Researcher: The starting design is a 73-residue minibinder against an HTH merR-type domain-containing protein from Thermococci.

The target sequence is: MRVVVTARNTRELLRKLDEMLGEDVTEVYINMRPTKEIIVRILENAPNVRLIGCPPSLYPKVSKKVIRALEQMGIKLVPVERRRGRPRKYDEETVRRIQELIRSGKTAREISETLGIPLRTLYYMISGR

The starting design is: SFAFAAAYKGGFPRLYLTLLVRYVAQNFPGTAEGRERLRAARARVAAGEPDFDEEEKQRFYRNVDREIAEAEQ

The two are predicted to dock like this:
């Protein structure tokens, strides 16, 4: 299972990691620099994690030694470009497909997986127009 | 052989011990050697090495004890 965890500060992030992660989580994205403290908390809450994603602007700040240690354990720490907050623009066809999938009874998770749209972005598109 | 030294040399003893638990679970599942390594790590933390706060200790113990219990099944 893939989980996206976003927070305003480290304390909030750590709390959400404790709440949202579990043994079934294999991929985690966070919106902050993966410090050693954050990585430890991810590993404790998601013992089967194989990939940790973070913003590309923050990835260069992560210790190469930490990245290498994680790779030795089969864990990739990689930069992931993700749109945050409300999308600025969508093509009309994508919006139509989302609406069709909703009408057919698909869950937001299913739509996210089908179209490759991050779940948070999809929620903004649905609820915030 | 294993590059735990990279994390440990970076002054990351908490990360090192957490990765050690995962390393043992991956490479020594269900073995007496694996359980011995996990118990040694637990004892080290109980002795204050490294300097975990109480919440960190309890999270670490739960993680180690879960792996020992699973290995014994």
């Amino acid at each position: 299972m893939r989980v996206v965890v976003t927070a305003r500060n480290t304390r909030e992030l750590l709390r959400k990691l404790d709440e949202m992660l579990g043994e079934d989580v294999t991929e985690v994205y966070i919106n902050m620099r993966p410090t050693k403290e954050i990585i430890v908390r991810i590993l404790e809450n998601a013992p089967n994690v194989r990939l940790i994603g973070c913003p590309p602007s923050l990835y260069p700040k992560v210790s190469k030694k930490v990245i290498r240690a994680l790779e030795q354990m089969g864990i990739k720490l990689v930069p992931v470009e993700r749109r945050r907050g409300r999308p600025r623009k969508y093509d009309e066809e994508t919006v139509r497909r989302i609406q069709e999938l909703i009408r057919s009874g698909k869950t937001a998770r299913e739509i996210s997986e089908t179209l490759g749209i991050p779940l948070r972005t999809l929620y903004y598109m649905i609820s915030g127009r | 052989s294993f590059a735990f030294a990279a994390a440990y040399k970076g002054g990351f003893p908490r990360l090192y011990l957490t990765l050690l638990v995962r390393y043992v679970a991956q490479n020594f599942p269900g073995t007496a050697e694996g359980r011995e390594r996990l118990r040694a790590a637990r004892a080290r933390v109980a002795a204050g090495e490294p300097d975990f706060d109480e919440e960190e200790k309890q999270r670490f113990y739960r993680n180690v004890d879960r792996e020992i219990a699973e290995a014994e099944q």

How does it sit?

Modeller: All the structures and binding outcomes here are computed predictions, with no experimental measurement behind them. The binder's helix 2 lays L15, T18, L19 and Y23 across a hydrophobic patch that includes target V40, L43, V66 and M73, while binder R22 and Q26 hydrogen-bond to the target's backbone. Helix 1 rests against target Q72 and M73, and helix 4 reaches target R41 and E44.

Researcher: What does F to W at position 12 of the binder do?

Modeller: Predicted binding stays about the same. This loop residue lies against target K36 and V66, and the larger ring also reaches target K65, with no evident benefit. The starting design stays.

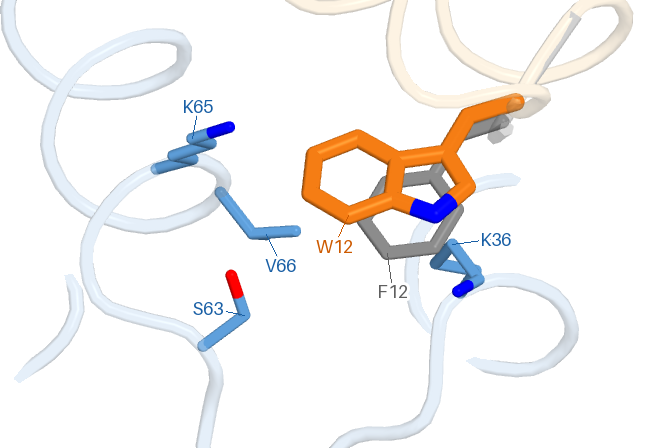
F to W at position 12, with the old side chain gray, the new one orange, and target K36, S63, K65 and V66 blue. The close-ups each come from a single predicted structure, whose polar contacts are dashed; only those that persist from model to model count as bonds in the text.

Researcher: And A to L at position 6?

Modeller: The design is predicted to bind about as tightly as the start, so the edit is left out. In helix 1, binder A6 only grazes target K65, and leucine finds no lasting partner.

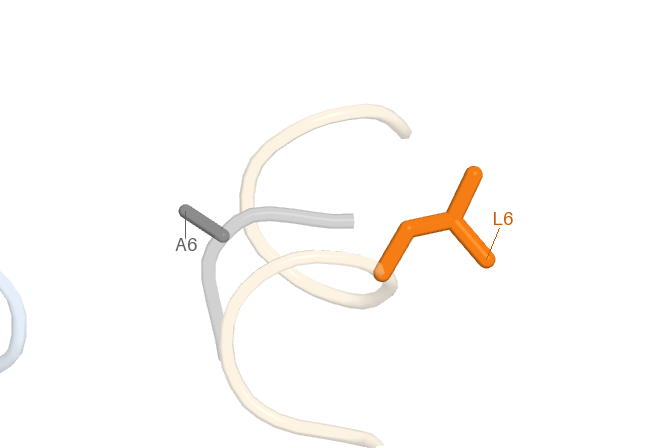
A to L at position 6, with the old binder laid onto the new pose and no target residue near enough to draw.

Researcher: What about R to H at position 22?

Modeller: That design is predicted to bind far more weakly. Binder R22 hydrogen-bonds to the backbone of target P47 and V49 and leans on target M73 and I75. With histidine, the binder has no reliable placement, probably because the shorter side chain cannot reach those backbone groups.

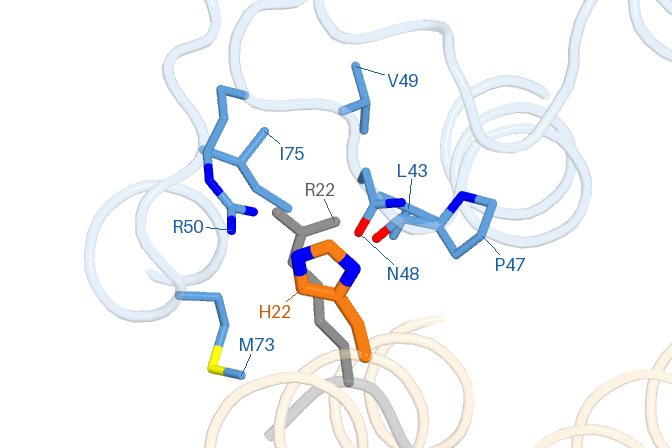
R to H at position 22, among target residues including P47, V49, M73 and I75.

Researcher: How does R to Y at position 14 fare?

Modeller: It is predicted to bind much more weakly than the start. Binder R14, in helix 2, only brushes target V40 here, yet tyrosine leaves the binding arrangement uncertain. That light contact doesn't explain so large a loss.

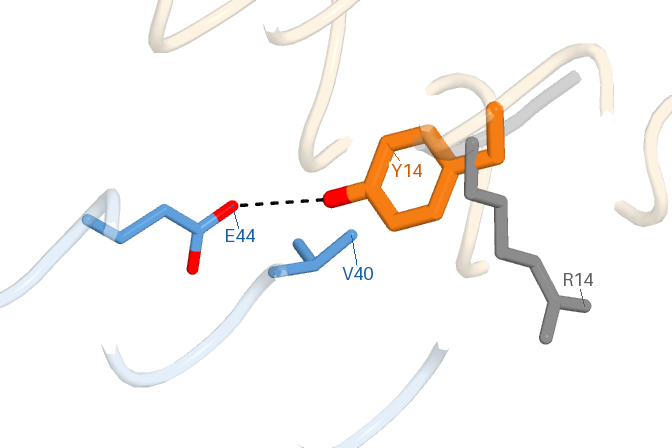
R to Y at position 14, beside target V40 and E44.

Researcher: What happens with A to S at position 6?

Modeller: Predicted binding is essentially unchanged, and the start remains the best design so far. Serine lacks alanine's faint contact with target K65, while binder R14 settles against target V40. Since leucine is also neutral, position 6 seems to contribute little.

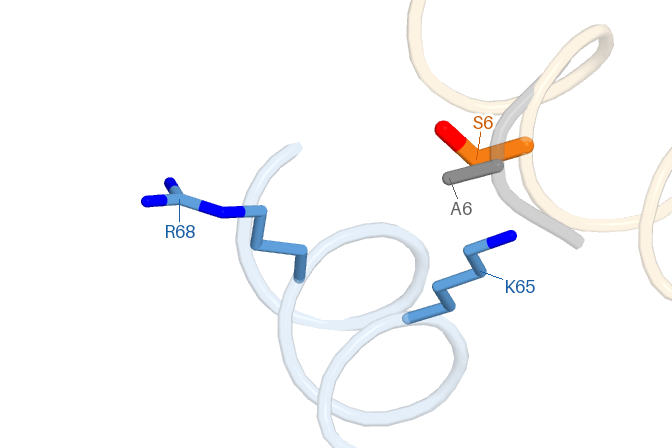
A to S at position 6, near target K65 and R68.

Researcher: And F to L at position 4?

Modeller: The binder is predicted to bind far more weakly. Its F4, in helix 1, rests on target M73, and the leucine design has no dependable pose. Disturbed packing at this end is a possible cause, but there are no trustworthy new contacts to confirm it.

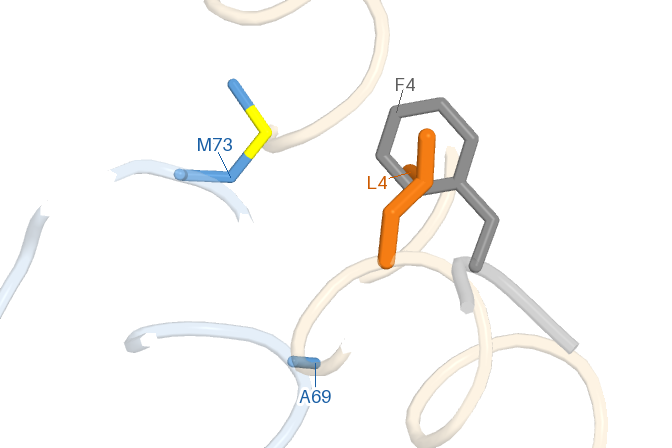
F to L at position 4, laid onto the earlier design's pose, with target A69 and M73.

Researcher: What does N to V at position 63 give?

Modeller: A design predicted to bind more tightly, which becomes the best design so far. Binder N63, in helix 4, has no persistent contact, whereas valine sits against target E44, plausibly along the nonpolar part of its side chain. Binder F4 also gains target A69, and binder F12 trades target V66 for E37 and V40.

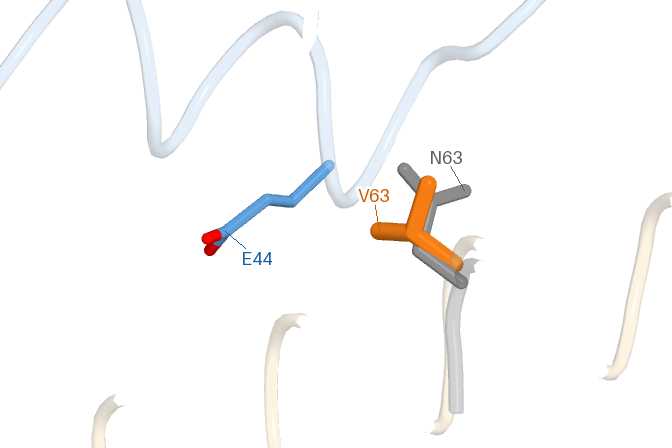
N to V at position 63, beside target E44.

Researcher: With V63 carried forward, what about Q to I at position 26?

Modeller: It is predicted to bind more weakly, so glutamine stays. Binder Q26 hydrogen-bonds to the backbone of target M73, while isoleucine only skims that residue and has no polar group to offer. The missing bond is a likely cause, though binder F12 and L15 also lose some contacts.

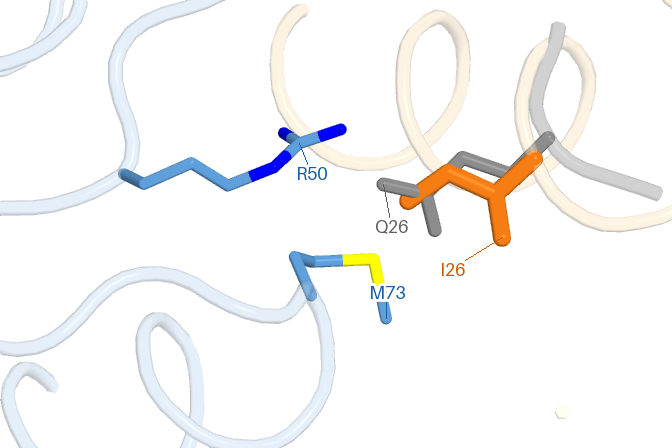
Q to I at position 26, near target R50 and M73.

Researcher: And L to R at position 19?

Modeller: Predicted binding is far weaker. Binder L19 now lies against target L43, and with arginine no convincing arrangement emerges. Burying a long, charged side chain in this hydrophobic patch is probably costly.

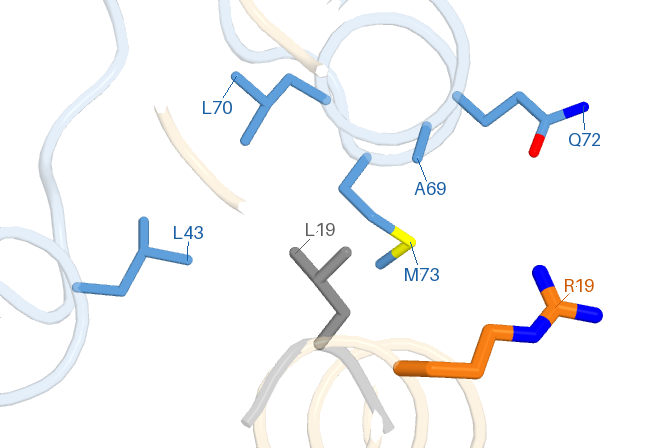
L to R at position 19, laid onto the earlier design's pose, with target L43, A69, L70, Q72 and M73.

Researcher: What about L to F at position 19?

Modeller: This design too is predicted to bind much more weakly. Phenylalanine keeps target L43 and adds A69, L70 and M73, but binder R22 loses a hydrogen bond to the backbone of target A46. Both replacements are larger than leucine, which suggests that space is limited. Touching more residues need not mean fitting better.

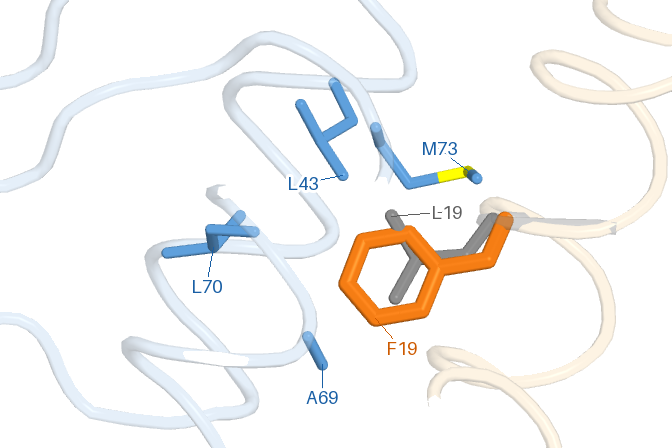
L to F at position 19, among target L43, A69, L70 and M73.

Researcher: How does R to L at position 14 compare?

Modeller: It is predicted to bind about as tightly as the best design so far, and is not kept. Binder R14 now rests on target V40 and forms a salt bridge with target E44, near the like charge of target R41. Leucine keeps only the V40 contact, so losing both an attraction and a repulsion may balance out. Binder R59 also switches a salt bridge from target D18 to E37.

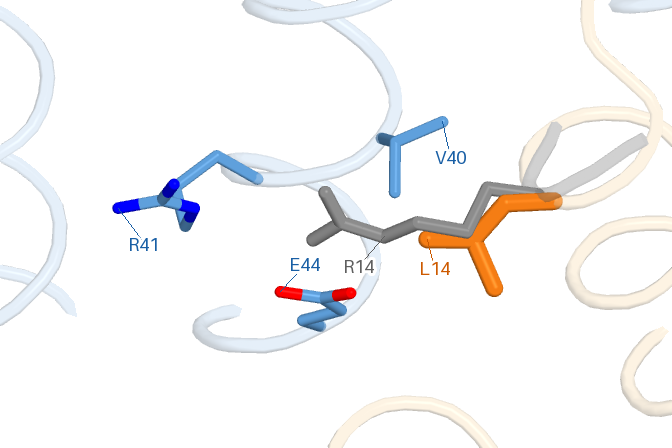
R to L at position 14, with target V40, R41 and E44.

Researcher: And Y to F at position 8?

Modeller: The result is predicted to bind more tightly and becomes the best design so far. Binder Y8, in helix 1, touches target V66, while phenylalanine also reaches target K36, K65 and A69. Without its hydroxyl, the ring may nestle more easily among nonpolar side chains and the lysines' carbon stems. The gain comes despite binder L19 losing touch with target L43.

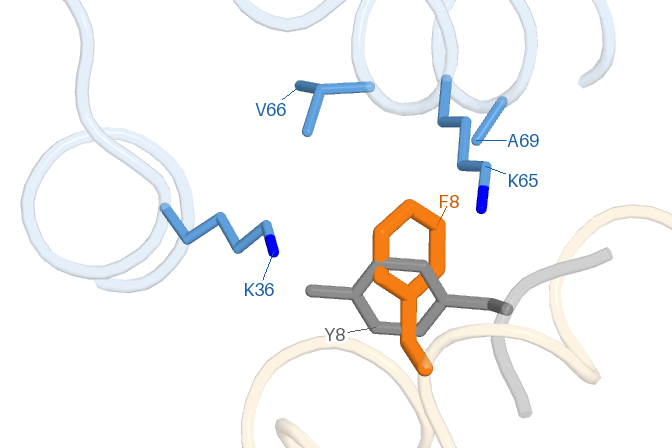
Y to F at position 8, with the old binder laid onto the new pose, beside target K36, K65, V66 and A69.

Researcher: With F8 and V63 in the binder, what does R to L at position 66 do?

Modeller: Predicted binding weakens sharply. From helix 4, binder R66 lies against target E23 and P47 and hydrogen-bonds to the backbone of target E44. The leucine design cannot be placed with confidence, which suggests that arginine's reach and polar tip help hold this helix down.

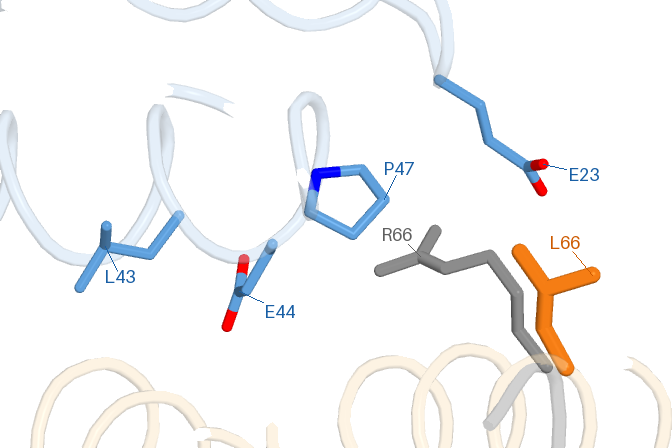
R to L at position 66, laid onto the earlier design's pose, with target E23, L43, E44 and P47.

Researcher: What about F to G at position 12?

Modeller: It is predicted to bind far more weakly. Binder F12 rests against target K36 and E37 at this stage, and glycine leaves no well-defined pose. Removing the ring takes away that packing and may also loosen the loop.

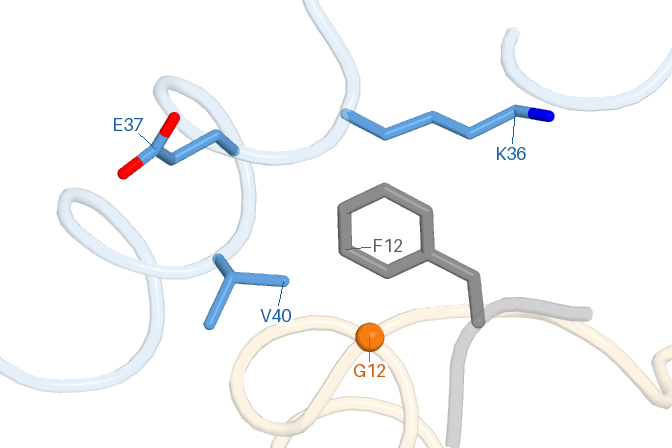
F to G at position 12, laid onto the earlier design's pose, with target K36, E37 and V40.

Researcher: And F to N at position 12?

Modeller: Again the design is predicted to bind much more weakly. Asparagine gives up target K36 and E37 for a hydrogen bond to target E44, and the binder shifts. Its F4 and F8 lose contacts as its F2 moves onto target K36, V66 and A69. Given that tryptophan is tolerated in the starting design, a large ring here seems to keep the binder seated.

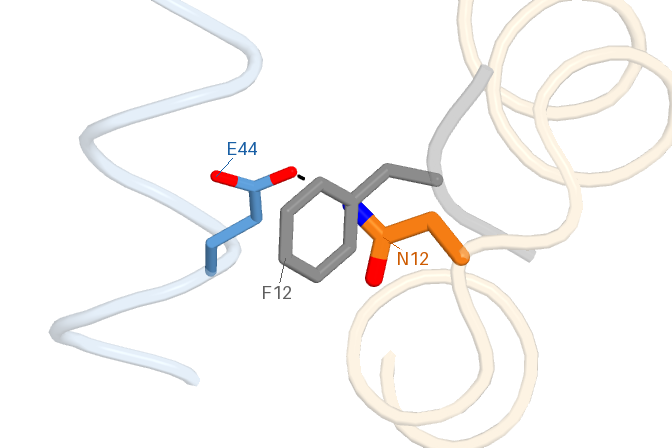
F to N at position 12, with the old binder laid onto the new pose, beside target E44.

Researcher: How does F to A at position 4 fare?

Modeller: It is predicted to bind more tightly, making it the best design so far. Binder F4 touches target A69, Q72 and M73. Alanine swaps M73 for target R68, and its backbone hydrogen-bonds to Q72, while binder L19 regains target L43. A small side chain may let helix 1 approach in a way leucine cannot, although the leucine edit belongs to a different background.

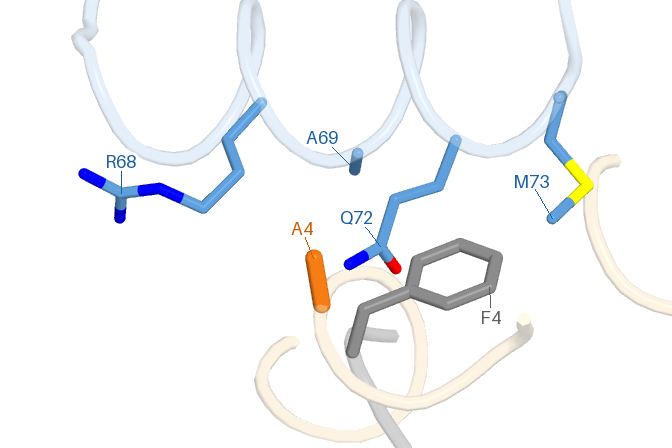
F to A at position 4, with target R68, A69, Q72 and M73.

Researcher: With A4 carried forward too, what does R to L at position 14 do now?

Modeller: Here it is predicted to bind far more weakly. Leucine again keeps target V40 and loses the salt bridge with target E44. This time binder A4 also loses target R68 and A69 and its hydrogen bond to Q72, and new helix 2 contacts with target I39 and A69 apparently don't compensate. An edit that is neutral in one design can be costly in another.

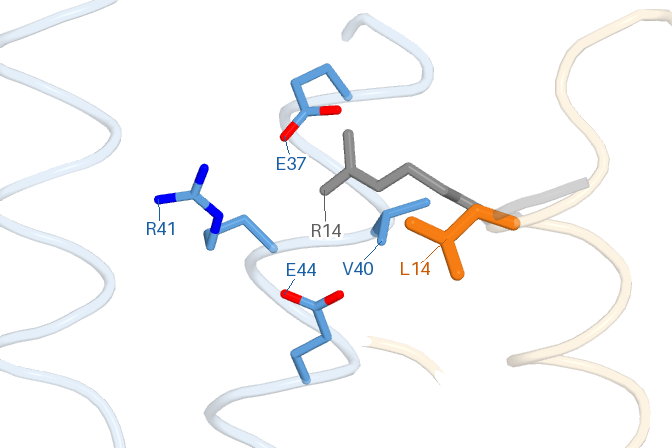
R to L at position 14, with target E37, V40, R41 and E44.

Researcher: And E to R at position 67?

Modeller: Predicted binding hardly changes, so the edit is set aside. Binder E67, in helix 4, grazes target P47, and arginine hydrogen-bonds to that residue's backbone. Binder L19 and R22 gain interactions with target M73 while binder A4 loses its packing against target Q72, with no clear net benefit.

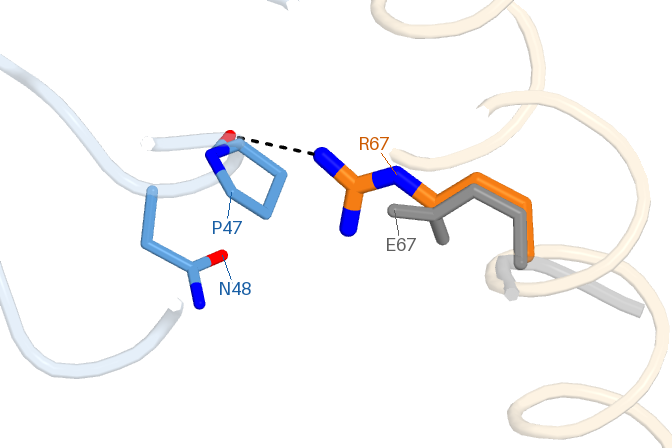
E to R at position 67, near target P47 and N48.

Researcher: Which design is best overall?

Modeller: The one combining N to V at position 63, Y to F at position 8 and F to A at position 4. It is predicted to bind far more tightly than the start, with a confidently modelled interface.

Its sequence is: SFAAAAAFKGGFPRLYLTLLVRYVAQNFPGTAEGRERLRAARARVAAGEPDFDEEEKQRFYRVVDREIAEAEQ

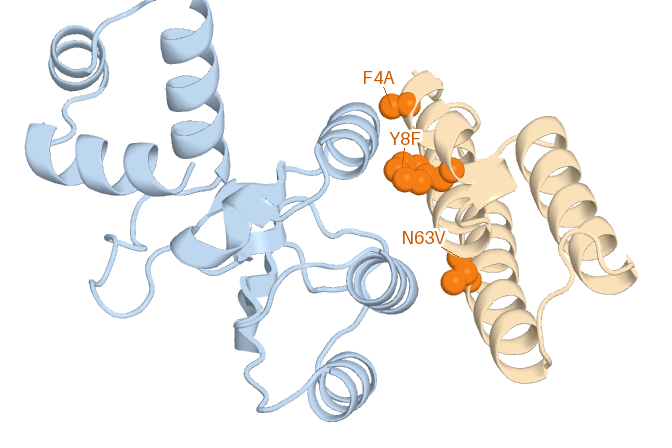
The whole final complex, with the target pale blue, the binder pale orange and the side chains that differ from the start as orange spheres.

Researcher: So what does this target want from a binder?

Modeller: The predictions favor well-sized nonpolar side chains on the binder: alanine at 4 against target R68, A69 and Q72, phenylalanine at 8 against target K36, K65 and V66, a large aromatic ring at 12, and valine at 63 against target E44. Binder L15, T18, L19 and Y23 cover the patch around target V40, L43 and M73.

Around that core, they favor long polar side chains that reach the target's backbone, namely binder R22, Q26 and R66, with binder R14 paired to target E44. They disfavor shortening those backbone partners, placing bulk or charge at 19, and removing the ring at 12. Leucine at 4 and replacements at 14 are risky, while the edits tried at 6 and 67 make little difference.